# Single swaps in a nanobody against a Methanocella DUF424 protein

The starting design was a nanobody (VHH) modelled against the strands and an adjoining helix of a DUF424 domain-containing protein from Methanocella.

Target sequence: MMCVYLKVYNVGEEVLVAVCDEGLLGKEFSEGEVHLKVSMAFYGDESADYDEVVSALQDATIANLVGEQSVACAVENGFADASDVIYIEGVPHVQMVCM

Starting design: EVQLVESGGGVVQPGGSLRLSCAASGFTSLGYVDHWVRQAPGKGPEWVSSITAFGTLILYADSVKGRFTISRDNSKNTLYLQMNSLRPEDTALYYCARTRHRGTLPRPRLGDLDYSSQGTLVTVSS

Predicted complex (target, then binder):
Amino acid sequence: MMCVYLKVYNVGEEVLVAVCDEGLLGKEFSEGEVHLKVSMAFYGDESADYDEVVSALQDATIANLVGEQSVACAVENGFADASDVIYIEGVPHVQMVCM
Amino acid sequence: EVQLVESGGGVVQPGGSLRLSCAASGFTSLGYVDHWVRQAPGKGPEWVSSITAFGTLILYADSVKGRFTISRDNSKNTLYLQMNSLRPEDTALYYCARTRHRGTLPRPRLGDLDYSSQGTLVTVSS
Repeated sequence: MMCVYLKVYNVGEEVLVAVCDEGLLGKEFSEGEVHLKVSMAFYGDESADYDEVVSALQDATIANLVGEQSVACAVENGFADASDVIYIEGVPHVQMVCM
Repeated sequence: EVQLVESGGGVVQPGGSLRLSCAASGFTSLGYVDHWVRQAPGKGPEWVSSITAFGTLILYADSVKGRFTISRDNSKNTLYLQMNSLRPEDTALYYCARTRHRGTLPRPRLGDLDYSSQGTLVTVSS
């Protein structure tokens, strides 16, 4: 069972799909120069299942994902490249332009 | 077309604070990253800080970490740099810049800025 939040942003011709693991919402992580904020204002608090995430990502021009489940879903389905995933305090994060 | 206009520069004593603003006009892409860059007299440009469109990734140069805070207000399409505990070595021309986010690390290549402002002078002296 997938435990993530999903939020979709439409601005002009761009569609940003934001997905975060439920357990990460509201947390911040820092490593070196990099600070990752899993803000509720951006990721929202509306739960989604695997199929809902995959469906939203199909329409995305930008995908922004944080957490093991969220990132794995995108990589497994070809929406994000595993080589672009970064880790901050062990937390995976990726943002991809999915044209 | 996107234009970047900065403000907030001035003269301040060591230990003081300033807040820089950078207003963007034109269509705002969710895939851009905003940056602050500074250039001290007689030196090349130095990256200061970066923030993604919704603040999910924030980066600071070691020289400003803990003293400077980057932020955005997307409703006003405005980038900010709050500068606290200013030192004489922070004296520089500060400008904002925007690059396309290519992958996950939004660090800019200073020769490759898609858009940049003209700059506002910050002088930190007694």

All structures and binding effects described here were computed, not measured. Residues are numbered sequentially along each chain, not by an antibody scheme.

Binder Thr56, Ile58 and Tyr60, in and just after CDR2, paired backbone to backbone with target Lys37, His35 and Glu33. CDR1 lay by target Val11, Glu14 and Leu16, while CDR3 reached target Ile86 and Gln95. Each step made one swap in the baseline, the best design up to that point.

## Step 1: L57S

Binder Leu57, in CDR2, rested against target Leu36, Ile86 and His93. Introducing L57S was predicted to impair binding severely, and the baseline stood. The variant could not be placed reliably on the target. Small, polar serine probably left this largely hydrophobic patch unfilled.

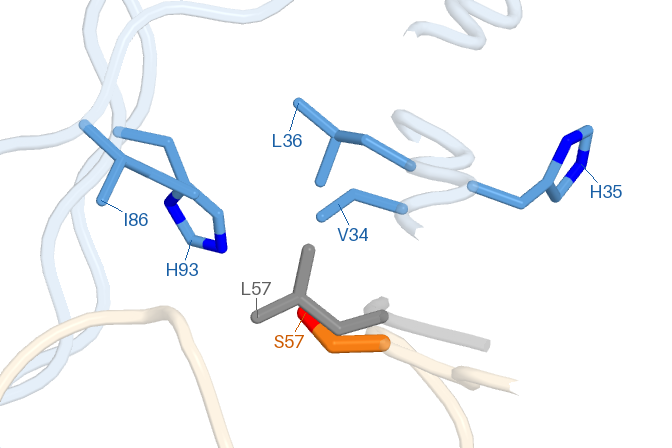
L57S is shown with the old side chain gray, the new one orange, and target residues including Leu36, Ile86 and His93 blue. These views use one predicted model apiece and draw its polar contacts as dashes; the discussion ignores those that don't recur across predictions.

## Step 2: G31R

Binder Gly31, in CDR1, only grazed target Glu14 and Ile62. G31R appeared to boost predicted binding and entered the baseline. Arginine formed a salt bridge with target Glu14, lay against Ile62 and Val97, and hydrogen-bonded to the Cys98 backbone. Elsewhere, binder Thr104 gained contacts and binder Arg100 lost its own bridge to Glu14. A long cationic side chain plausibly suited an acid bordered by nonpolar surface.

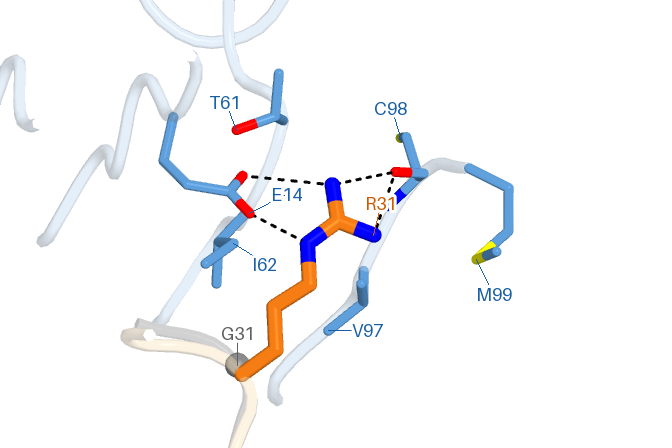
G31R is shown with target Glu14, Ile62, Val97 and Cys98.

## Step 3: F54L

Binder Phe54, in CDR2, touched target Leu16 and Phe42. With F54L, modelled binding deteriorated against the baseline, so phenylalanine stayed. Leucine reached only Phe42, suggesting that the larger ring was needed to span both hydrophobic residues.

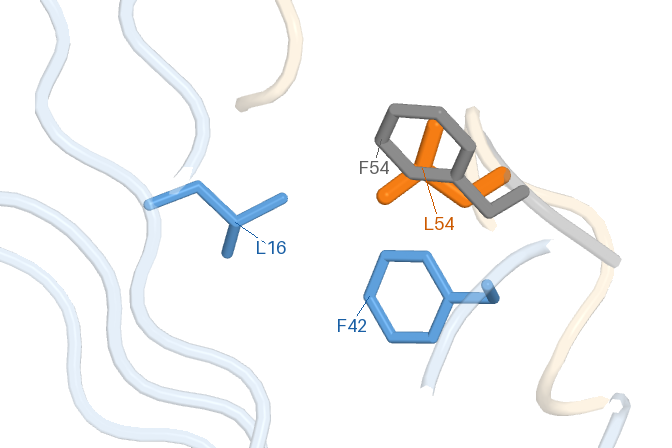
F54L is shown with target Leu16 and Phe42.

## Step 4: T104L

Binder Thr104, in CDR3, hydrogen-bonded to the backbones of target Asp84 and Gln95 and touched Ile86, His93 and Val94. The T104L variant roughly kept its predicted affinity and was not adopted. Leucine lay against target Asp84 and Ile86 without those bonds. New packing by binder Leu57 and Leu105 may have compensated.

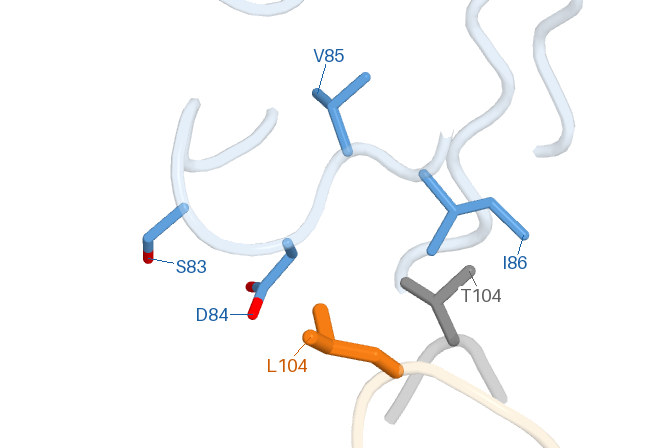
T104L is shown near target Asp84 and Ile86, with the old binder superposed on the new pose.

## Step 5: L105I

Binder Leu105, also in CDR3, leaned on target Ile86. After L105I, the modelled interface was plausibly as stable as before, and the baseline was unchanged. Isoleucine met the same residue, so either aliphatic shape apparently served.

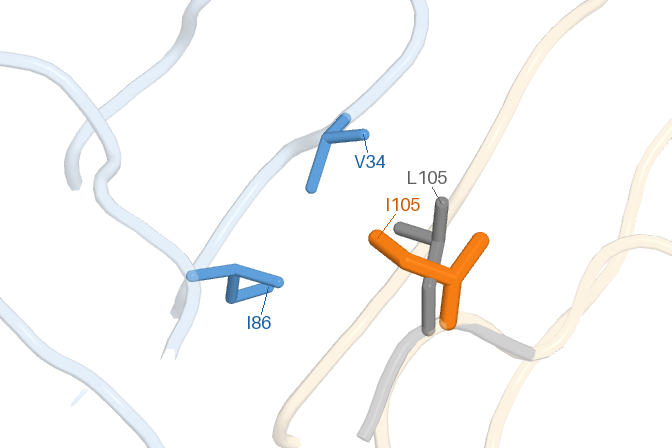
L105I is shown with target Val34 and Ile86.

## Step 6: L59Y

Binder Leu59, in the paired strand, contacted target Glu33 and Val34. In this binder, L59Y was predicted to impair binding and was set aside. Tyrosine retained only Val34, while contacts elsewhere were both gained and lost. Its bulkier ring may have shifted the binder's seating.

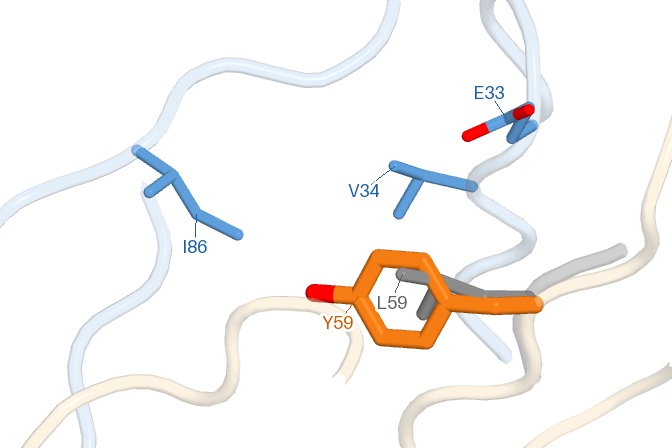
L59Y is shown with target Glu33, Val34 and Ile86.

## Step 7: I58D

Binder Ile58 paired with the backbone of target His35 and touched Lys37. In the calculations, I58D appeared neutral and was not carried forward. Aspartate preserved the pairing and added packing and a hydrogen bond with His35, which binder Tyr60 ceased to touch. The backbone probably mattered more here than the side chain.

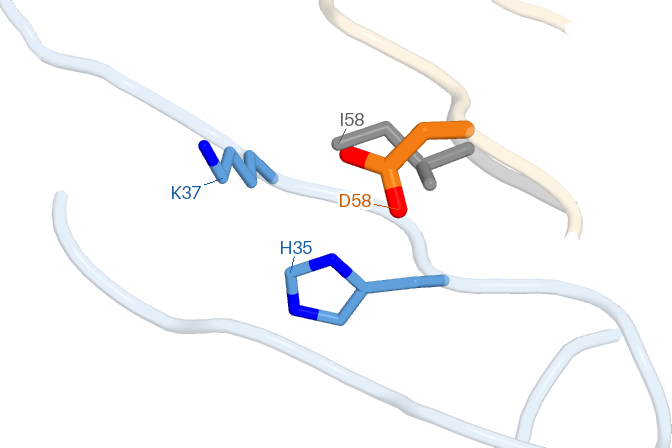
I58D is shown with target His35 and Lys37.

## Step 8: L57K

In the baseline, binder Leu57 sat against target Leu36 and His93. With L57K, predicted binding deteriorated sharply, and leucine remained. No dependable binding geometry emerged. Lysine is long enough to reach the patch, but burying its charge there was probably costly.

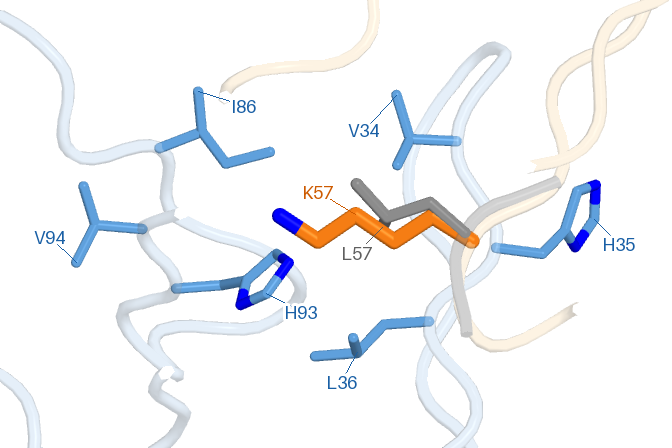
L57K is shown superposed on the earlier design's pose, near target Leu36, Ile86 and His93.

## Step 9: L57F

L57F replaced the same binder leucine beside target Leu36 and His93. The variant lost much of its predicted affinity and was dropped. Phenylalanine touched both residues as well as target Val34 and Ile86, so the contacts alone did not explain the loss. Together, the swaps here suggested a site selective for both size and nonpolar character.

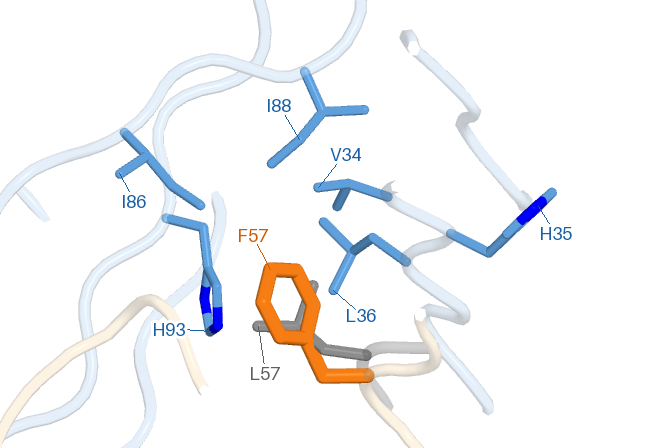
L57F is shown with target Val34, Leu36, Ile86 and His93.

## Step 10: T52D

Binder Thr52, in CDR2, had no persistent contact with the target. After T52D, the modelled interface was plausibly more stable, and the swap joined G31R in the baseline. Aspartate hydrogen-bonded to target Gln95. Binder Phe54 gained packing against target Ile62 and Gln95, and binder Thr56 traded contact with target Phe42 for a hydrogen bond to Tyr43. By engaging the glutamine, the carboxylate may have settled the whole loop.

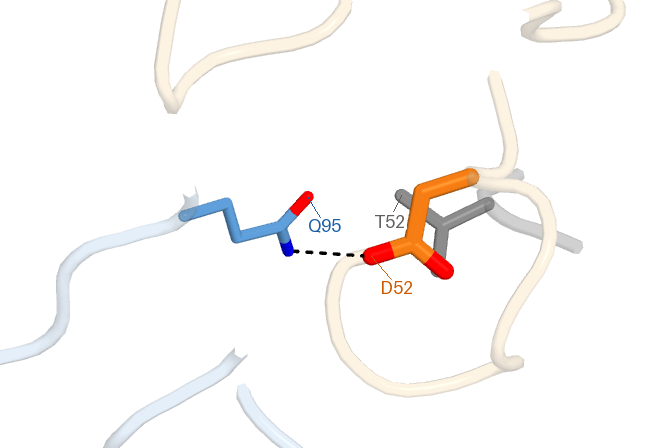
T52D is shown with target Gln95.

## Step 11: T56Q

Binder Thr56 paired with the backbone of target Lys37, hydrogen-bonded to Tyr43 and Asn64, and touched His93. Introducing T56Q had no appreciable effect on predicted binding, so threonine stayed. Glutamine kept the pairing, bonded to target Ser39 and lay against Phe42, apparently replacing one set of contacts with a comparable one.

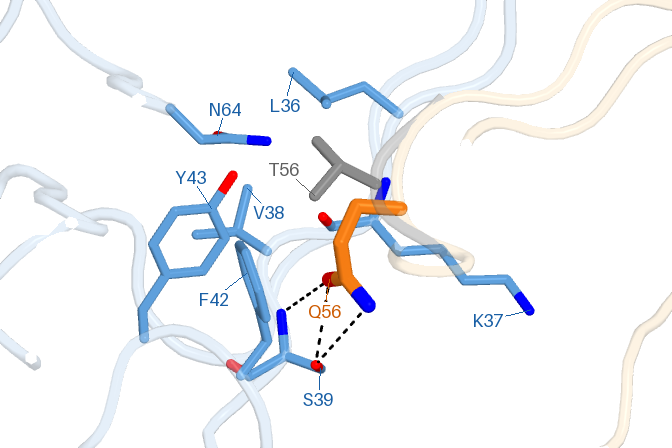
T56Q is shown with target Lys37, Ser39, Phe42, Tyr43 and Asn64.

## Step 12: T104V

Binder Thr104 still bonded to the backbones of target Asp84 and Gln95, beside Ile86, His93 and Val94. T104V appeared neutral in the predictions and was not retained. Valine, lacking the hydroxyl, made no lasting target contact, which suggested that threonine's interactions brought little net benefit.

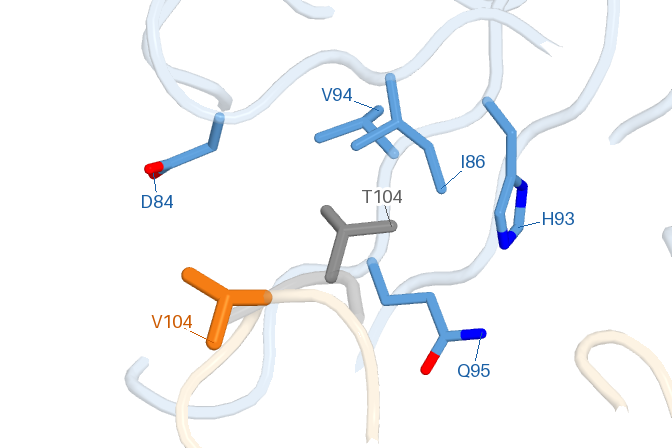
T104V is shown with target Asp84, Ile86, His93, Val94 and Gln95.

## Step 13: R31A

Binder Arg31 formed a salt bridge with target Glu14, touched Val97 and bonded to the Cys98 backbone. With R31A, computed binding fell below that of the baseline, which was kept. Alanine sustained none of these contacts, and neighbouring binder Leu30 lost its packing against target Leu16 and Ile62. The long side chain probably helped anchor CDR1.

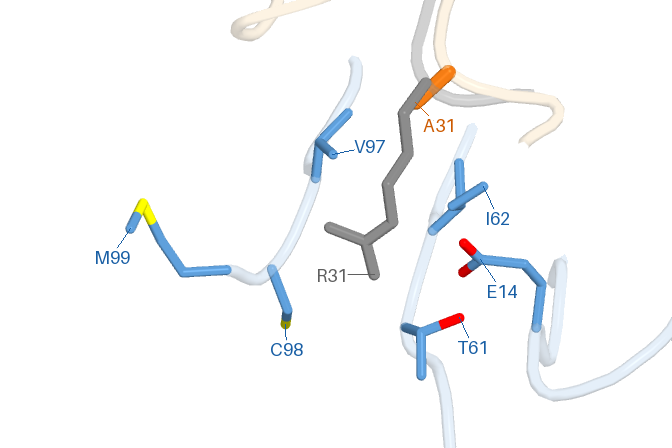
R31A is shown with target Glu14, Ile62, Val97 and Cys98.

## Step 14: R31K

R31K replaced the same binder arginine facing target Glu14, Val97 and Cys98. The variant kept about the same predicted affinity, and arginine remained in the baseline. Lysine reproduced the salt bridge, the Val97 contact and the backbone hydrogen bond. Reach and positive charge therefore seemed more important than the guanidinium group itself.

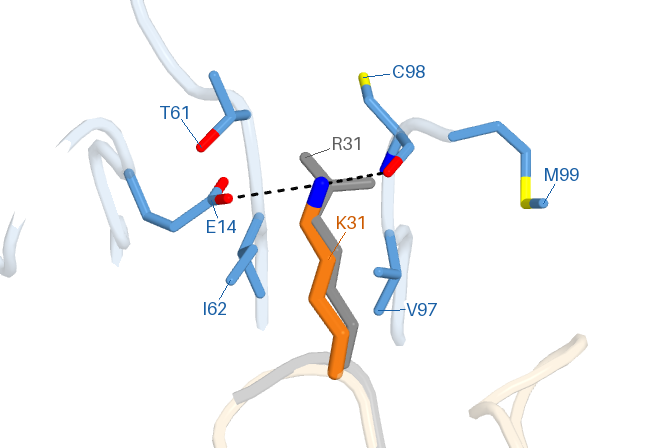
R31K is shown with target Glu14, Val97 and Cys98.

## Step 15: T56H

Binder Thr56 lay among target Lys37, Tyr43, Asn64 and His93. After T56H, the modelled interface was plausibly far less stable, and the swap was discarded. Histidine kept the backbone pairing, touched target Phe42 and hydrogen-bonded to Asn64, His93 and Gln95, but binder Phe54, Tyr60 and Leu105 lost some packing. These changes did not clearly account for so large a drop. The rigid ring may have strained a space to which flexible glutamine could adapt.

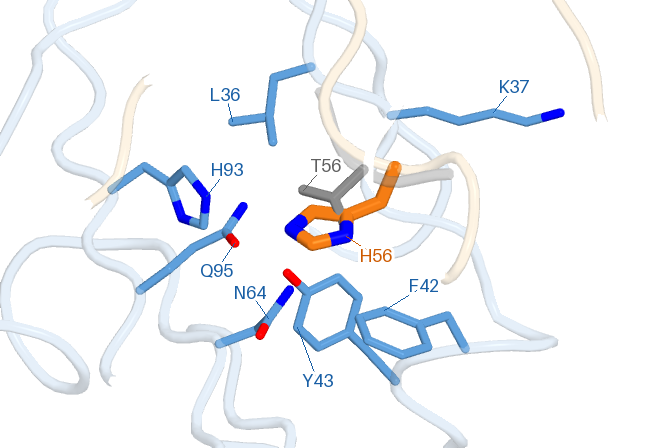
T56H is shown with target Lys37, Phe42, Asn64, His93 and Gln95.

## Step 16: T104S

T104S removed a methyl group from binder Thr104, which contacted target Asp84, Ile86 and His93 through Gln95. The swap had essentially no effect on predicted binding, and the baseline stood. Serine kept only the bond to the target Asp84 backbone and the Ile86 contact, again pointing to a tolerant position.

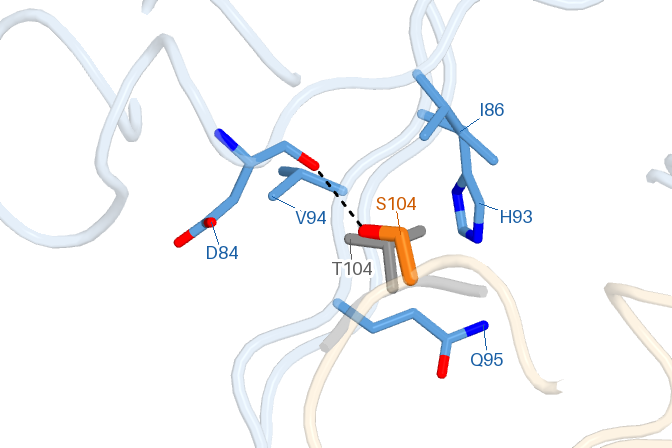
T104S is shown with target Asp84, Ile86, His93, Val94 and Gln95.

## The final design

The best design of the series carried G31R and T52D and was predicted to bind far better than the start, with a confidently modelled interface.

Final sequence: EVQLVESGGGVVQPGGSLRLSCAASGFTSLRYVDHWVRQAPGKGPEWVSSIDAFGTLILYADSVKGRFTISRDNSKNTLYLQMNSLRPEDTALYYCARTRHRGTLPRPRLGDLDYSSQGTLVTVSS

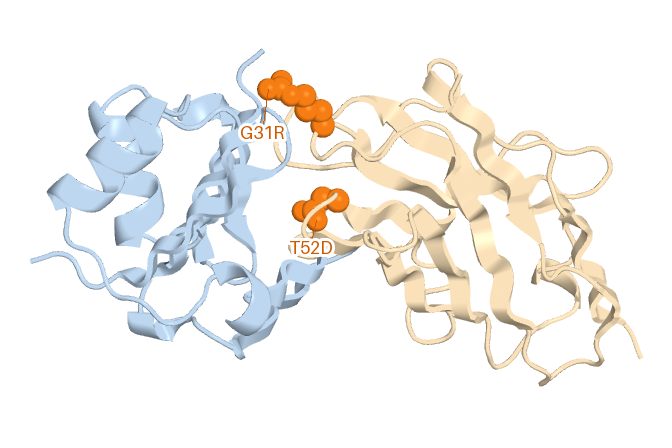
The whole final complex is shown with the target pale blue, the binder pale orange, and the G31R and T52D side chains as orange spheres.

## What this target wants from a binder

The predictions favored a binder whose residues 56, 58 and 60 paired with the target backbone at Lys37, His35 and Glu33, supported by closely fitted hydrophobic side chains. On the binder, these were leucine at 57 against target Leu36, Ile86 and His93, phenylalanine at 54 across target Leu16 and Phe42, and leucine at 59 on target Val34. They also favored arginine or lysine at binder position 31, facing target Glu14, and aspartate at binder position 52, facing target Gln95.

Other binder positions allowed some freedom: 56 accepted glutamine, 58 aspartate, 105 isoleucine, and 104 leucine, valine or serine. The predictions argued most strongly against serine, lysine or phenylalanine at 57 and histidine at 56, and also against leucine at 54, tyrosine at 59, and glycine or alanine at 31. Along the paired strand, fit seemed to matter more than additional contacts.